# Trying substitutions in a minibinder against a clostridial DUF1858 protein

Our target is a DUF1858 domain-containing protein from Clostridia.

Target sequence: MKQITGQTMLYELMQGDYNTEAIAEVLSSIGMHCLTCPCALNEAVEDAAMVHGLEPDELVAKLNAAAFSK

Starting binder: PSKKERAKRAIRRDLEMLYNMAGDNERLKEAVREAMRALERWENDEISGEEFLREFERIVASQDPDAAEAMTRIILGKIIRILAWLN

Predicted starting complex, target first:
């Protein structure tokens, strides 16, 4: 199963290999509510982090912890 | 990768998307080409990120509201936030 990196696209997070419920909780906790809007379709994890004032490596770590939980 | 490299990659993704969405809007395509040239100059340290932002702001100010031009304003907001993160 593929590790999430800063270059992973947001739409790839919703693939069935991850704990997508846990991923959604992480994204909601940082204020991300437009995963379905046109701009989100072309965002990588690092892009979302920068736009929300977060360090990309910190968000990557949180998403990996969530994605592989359980 | 450096903070600066991550910022520039994100902006390049946004500009490439905008170019592809422009379709037959030649005014917007030319504006995006100018922004891409400015981004290259920033990548080569010939201009600052703030000079790049001013170029993109001129593009936004010159556009009429529609779906492609609304996306231009969304991208401007993303660029502003990315540059704030970088500094």

The structures here are computed, so every effect on binding is a prediction rather than a measurement.

## Trial 1: Lys78Asn, Arg81Lys and Trp85Phe

We begin on the binder's fourth helix. Lys78 forms a salt bridge with target Glu43, and Arg81 hydrogen-bonds to the backbone of target Val51. Trp85 lies against target Met50 and Pro56 and hydrogen-bonds to the Leu54 backbone.

The result is a large predicted loss, with no reliable binding pose. Asparagine has no charge and phenylalanine no hydrogen-bond donor, but we cannot say which substitution matters. The starting design remains the template, our best so far.

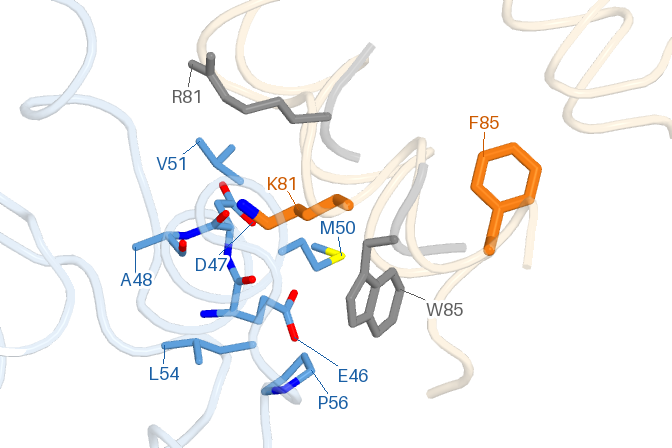
Trp85Phe and Arg81Lys are overlaid on the template's pose near target Met50, Val51 and Pro56, with old side chains gray, new ones orange and target residues blue. The close-ups each come from a single predicted structure, whose polar contacts are dashed; the discussion ignores those that don't recur across predictions.

## Trial 2: Lys78Glu

Now take Lys78 alone, which touches target Val51 as well as pairing with Glu43.

Glutamate is predicted to diminish binding sharply, and the model cannot place the binder with confidence. Most likely, attraction to the target's acid has become repulsion.

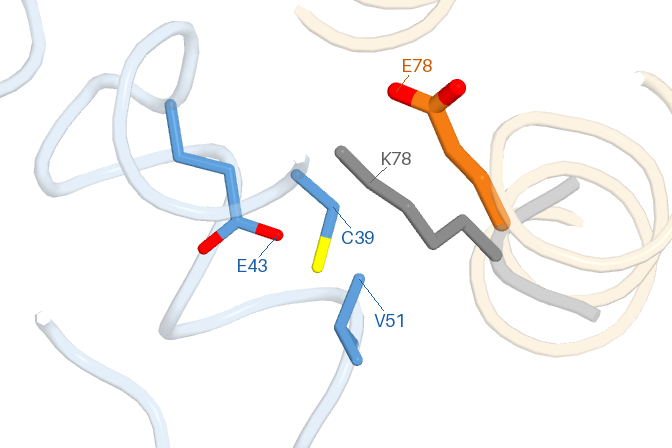
Lys78Glu is overlaid on the template's pose beside target Cys39, Glu43 and Val51.

## Trial 3: Ala7Asn, Lys78Tyr and Ile82Met

Here Lys78 changes along with Ala7, which grazes target Met50, and Ile82, which rests against target Met50 and Val51.

This is expected to be a much weaker binder, with no dependable pose. Tyrosine cannot make the salt bridge, though the other substitutions may contribute.

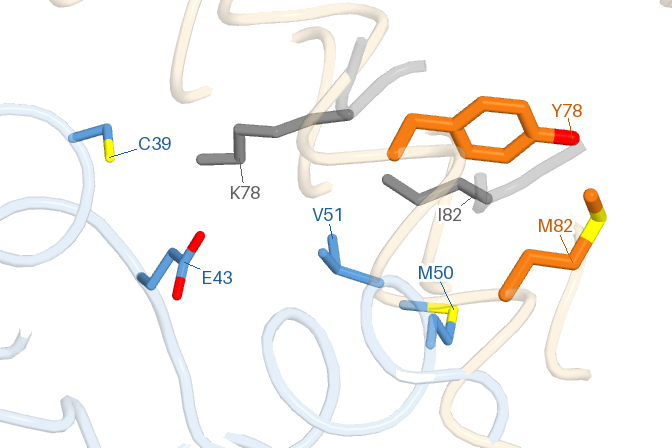
Lys78Tyr and Ile82Met are overlaid on the template's pose near target Glu43, Met50 and Val51.

## Trial 4: Arg6Lys, Arg13Glu and Met17Phe

Let's cross to the first helix. Arg6 bridges to target Glu46 and Asp57 and touches Met50 and Pro56. Arg13 bridges to target Glu46 and Asp47 and hydrogen-bonds to the backbone of Asn42, a residue that the binder's Met17 also touches.

The combination is predicted to be severely damaging, and its placement is uncertain. A glutamate facing two acids is a plausible culprit, but it is not tested alone.

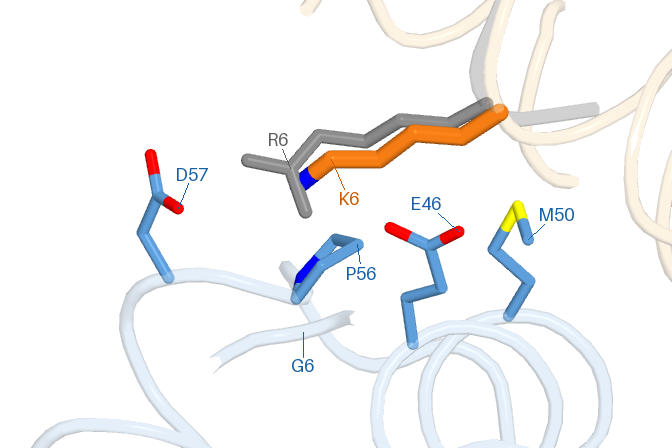
Arg6Lys is overlaid on the template's pose near target Glu46, Met50 and Asp57.

## Trial 5: Arg13Lys

This substitution keeps the positive charge with which Arg13 meets target Glu46 and Asp47.

We get a far poorer predicted binder, without a trustworthy pose. So charge alone seems insufficient. Arginine's broad guanidinium group can donate hydrogen bonds to several partners at once, an arrangement that lysine's compact amine probably cannot reproduce.

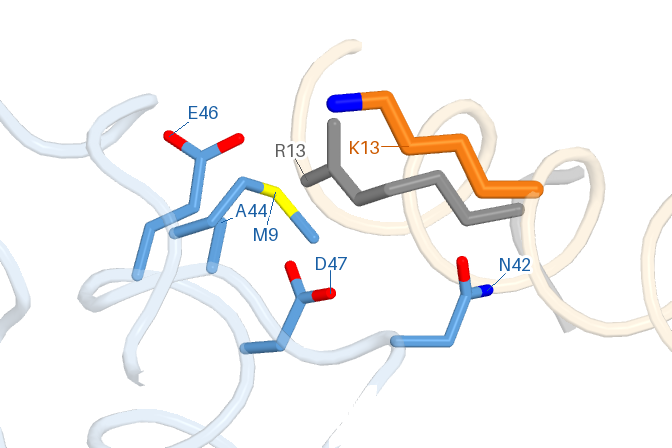
Arg13Lys is overlaid on the template's pose among target Asn42, Glu46 and Asp47.

## Trial 6: Arg6Met, Arg9Lys and Ala10Arg

Arg6 and Arg9 both pair with target Glu46, and Arg9 also touches target Gln7. Ala10 sits against target Asp47.

Together these bring a steep predicted loss and no settled pose. Arginine may be too bulky for the alanine's space, or the changes around Glu46 may be responsible.

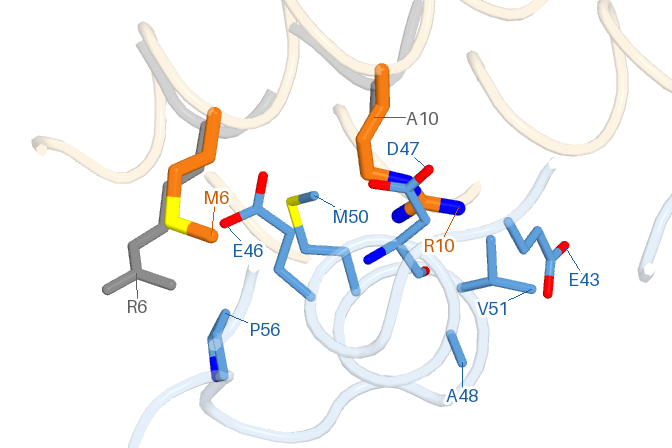
Arg6Met and Ala10Arg are overlaid on the template's pose near target Glu46, Asp47 and Met50.

## Trial 7: Asp14His

Asp14, on the first helix, only brushes target Asn42.

Histidine is predicted to boost binding greatly, and this variant becomes the template. His14 nestles against target Glu43 and Asp47, while the binder's Ile75 gains contact with target Cys39. Notice that we have removed a negative charge near two acids and supplied a ring that can fill space beside them. Both effects probably help.

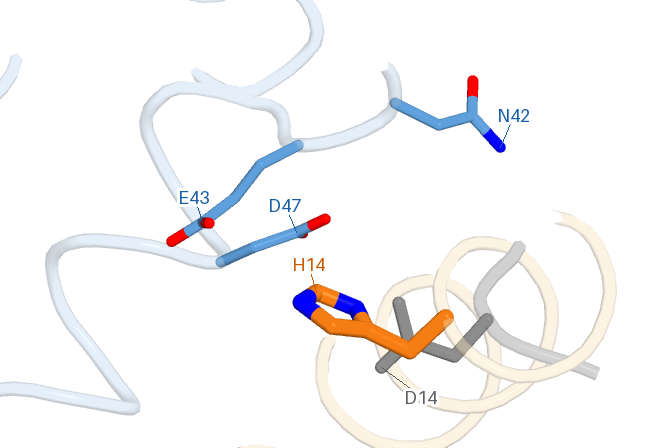
Asp14His is shown with target Asn42, Glu43 and Asp47.

## Trial 8: Arg6Tyr, Arg13Asn and Arg81Phe

Three arginines change at once. Arg6 and Arg13 hold their salt bridges to the target's acids, Arg13 now also touches target Met9 and Ala44, and Arg81 leans on target Val51.

The predicted loss is large, and no convincing pose emerges. Losing Arg13 could be enough, given the lysine result, but the effects are mixed together.

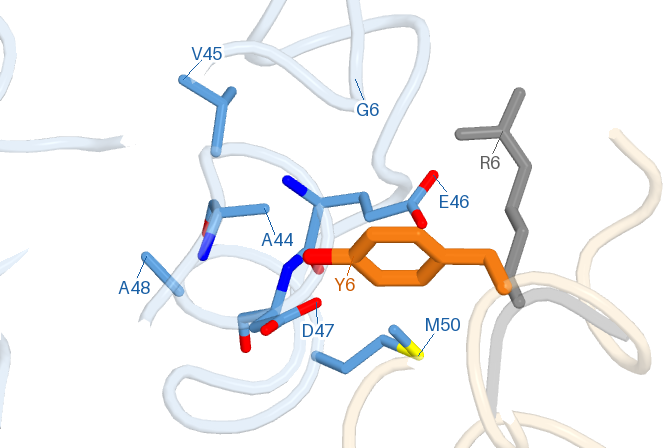
Arg6Tyr is overlaid on the template's pose near target Glu46, Asp47 and Met50.

## Trial 9: Ala10Ile, Arg13Gln and Lys78Asp

Ala10 touches target Asp47, Arg13 pairs with target Glu46 and Asp47, and Lys78 pairs with target Glu43. In this template, Lys78 also hydrogen-bonds to the target's Cys39 backbone.

We should expect a far weaker binder, and the model finds no firm placement. That fits the single substitutions at 13 and 78, and leaves the isoleucine's effect unknown.

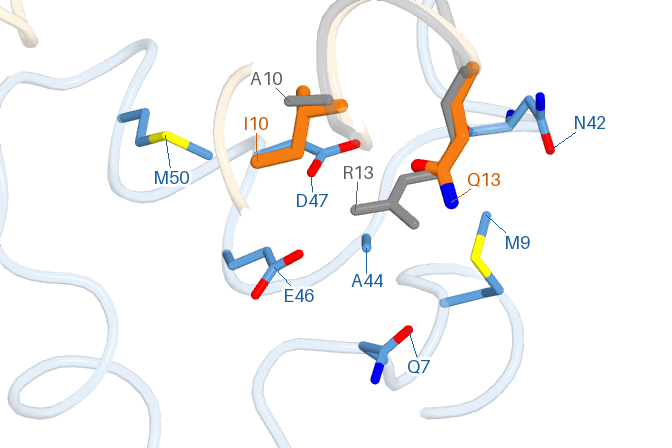
Arg13Gln and Ala10Ile are overlaid on the template's pose near target Asn42, Glu46 and Asp47.

## Trial 10: Arg13His, His14Tyr and Ile82Trp

Arg13 and His14 together face target Glu43, Glu46 and Asp47, while Ile82 covers target Met50 and Val51.

This set is predicted to be very damaging, leaving the pose unresolved. Histidine lacks arginine's reach and dependable charge, and the two larger aromatics may crowd the interface.

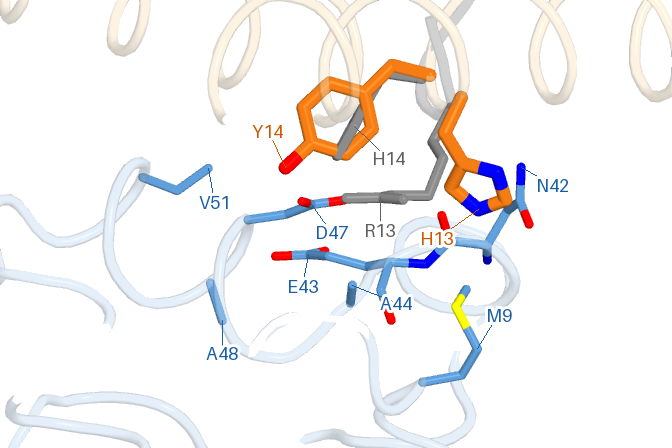
Arg13His and His14Tyr are overlaid on the template's pose near target Asn42, Glu43 and Asp47.

## Trial 11: Arg6Leu, Ala31Gly and Glu40Arg

Arg6 bridges to target Glu46 and Asp57 and lies against Met50 and Pro56. The binder's Ala31 and Glu40, on its second helix, make no lasting target contact.

Here we have a clear predicted gain, and all three substitutions enter the template. Leu6 keeps only the contact with target Met50. The binder's Ala10 now reaches Met50 too, and its Met17 gains target Ala40.

Leucine may suit that nonpolar methionine, and Glu40Arg makes the binder more positive toward an acidic target, but neither is isolated. We do learn that Arg6's salt bridges are dispensable in this setting.

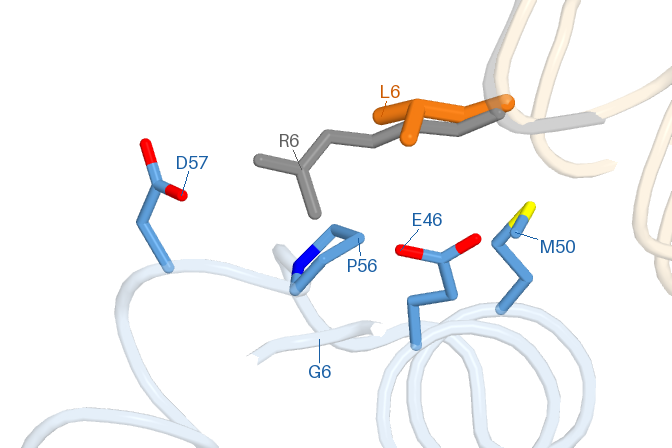
Arg6Leu is shown with target Glu46, Met50, Pro56 and Asp57.

## Trial 12: Met17Ile, Ile75Thr and Arg81Phe

Met17 spans target Cys39, Ala40 and Asn42. Ile75 also touches Cys39, and Arg81 touches target Val51.

The variant is a much poorer predicted binder. Phe81 still meets Val51, but Ile17 keeps only Asn42, and Thr75 loses steady contact. Elsewhere, Arg13's hydrogen bond to Asn42 disappears, as do the binder's contacts from Met71 to Cys39 and from Ile82 to Val51. Shorter side chains may loosen the hold on the target's Cys39 loop, although Phe81 could share the blame.

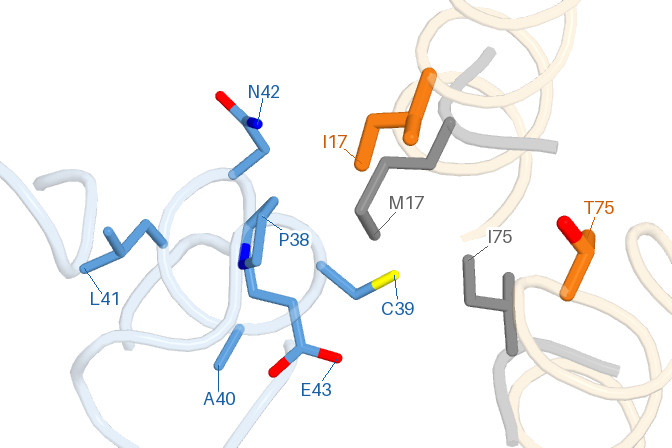
Met17Ile and Ile75Thr are shown with target Cys39, Ala40 and Asn42.

## Trial 13: Arg81Val

Now Arg81, which rests on target Val51, changes by itself.

Valine is predicted to diminish binding, though less drastically than the previous set. It still touches Val51, so the contacts don't explain the loss. Arginine's length, charge or greater preference for helices might matter.

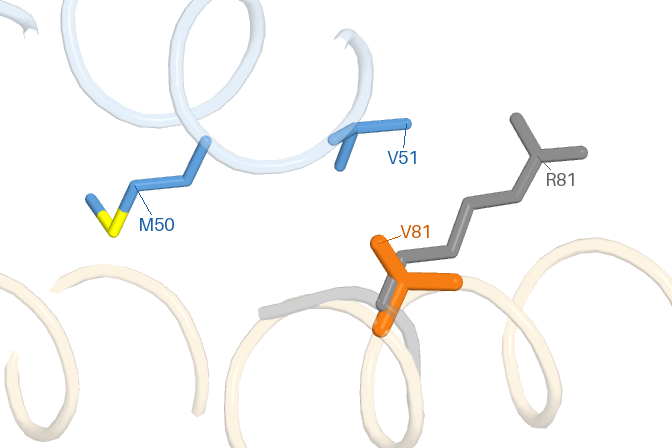
Arg81Val is shown beside target Met50 and Val51.

## Trial 14: Ala38Val

The binder's Ala38 sits on the second helix, with no persistent target contact.

Valine is predicted to be tolerated, with essentially no change. It stays clear of the target too, which probably explains why. We keep the template.

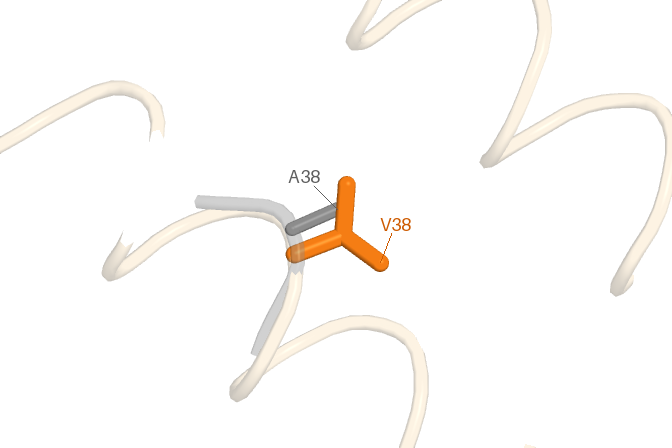
Ala38Val is shown with no target residue close enough to draw.

## Trial 15: Leu6Asn, Ala7Asn and Ile82Val

All three binder residues face target Met50, Ala7 only marginally. Ile82 also touches target Val51.

A large predicted loss follows, with no credible pose. Two polar asparagines and a shorter valine probably cover this hydrophobic patch poorly, though we cannot separate their effects.

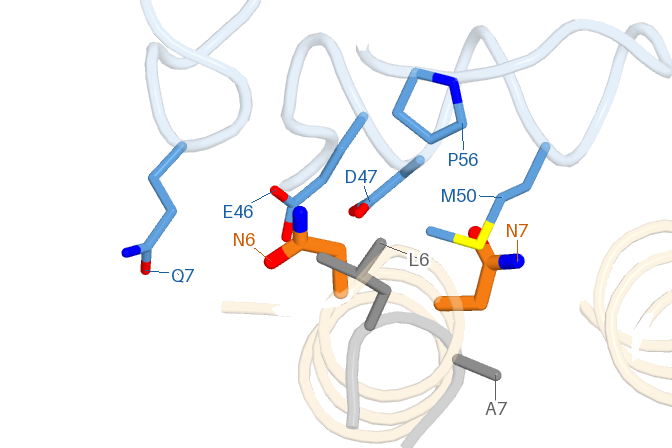
Leu6Asn and Ala7Asn are overlaid on the template's pose near target Glu46, Met50 and Pro56.

## Trial 16: Glu57Arg

Glu57, on the binder's third helix, has no regular partner on the target.

Predicted binding is about the same, and the template stands. Arg57 finds no partner either, suggesting that extra positive charge is not automatically useful.

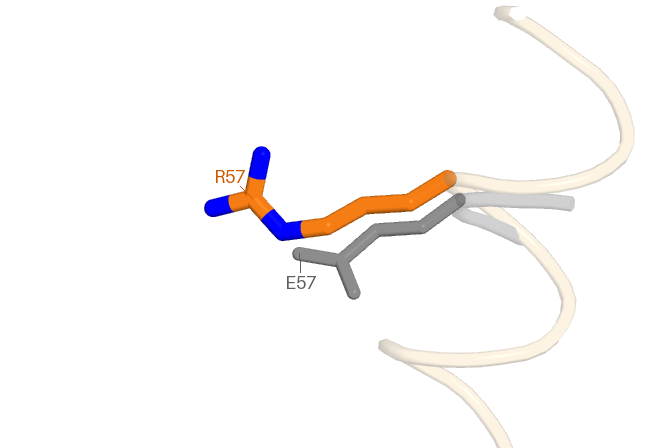
Glu57Arg is shown with no target residue within drawing range.

## Trial 17: Lys8Arg, Glu57Arg and Thr72Ile

These positions lie on the binder's first, third and fourth helices, and none steadily touches the target.

The set is predicted to be neutral and is not carried forward. The new side chains also stay off the target. The binder's Met17 loses target Ala40, apparently at little cost.

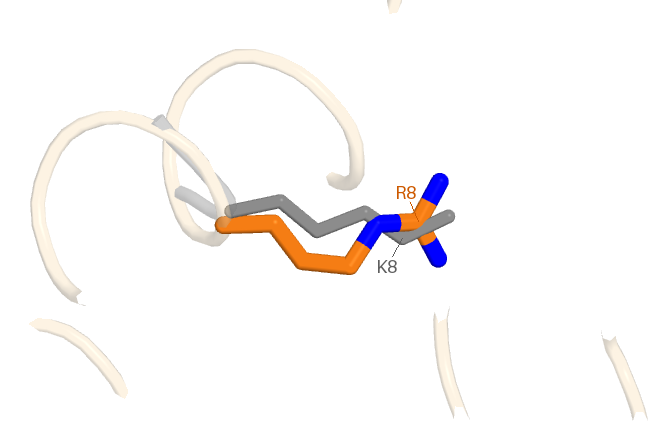
Lys8Arg is shown with no target residue near enough to include.

## What this target wants

The best design comes from trial 11 and carries Arg6Leu, Asp14His, Ala31Gly and Glu40Arg. It is expected to be a much stronger binder than the start, and its interface is modelled with confidence.

Final binder: PSKKELAKRAIRRHLEMLYNMAGDNERLKEGVREAMRALRRWENDEISGEEFLREFERIVASQDPDAAEAMTRIILGKIIRILAWLN

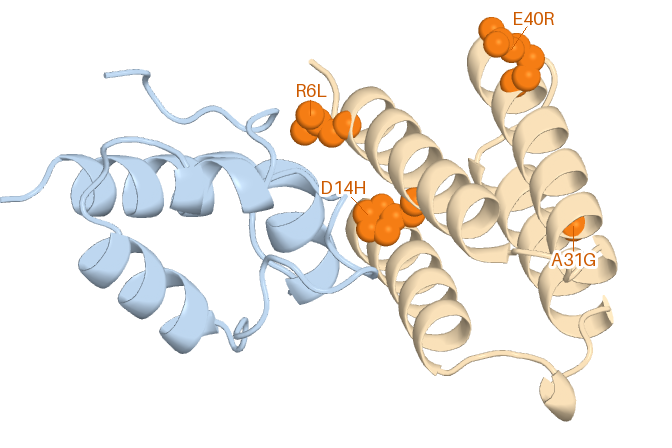
The final complex shows the target in pale blue, the binder in pale orange and side chains that differ from the start as orange spheres.

The predictions favor a binder whose first and fourth helices meet the target's acids with particular side chains. Single substitutions support arginine at 13 for target Glu46 and Asp47, lysine at 78 for Glu43, and histidine over aspartate at 14. The binder's Arg9 adds a salt bridge to Glu46, though it is never tested alone.

Around these, the models favor nonpolar cover. The binder's Leu6, Ala10, Ile82 and Trp85 gather around target Met50, and its Met17, Met71, Ile74 and Ile75 around target Cys39. The evidence here comes from contacts and combined substitutions, so individual requirements are less certain. Beside target Val51, arginine at 81 is preferred to valine.

On these predictions, avoid acids at binder positions 14 and 78, replacing Arg13 even with lysine, and combinations that make either patch's cover shorter or more polar. Substitutions made solely away from the interface bring little predicted change.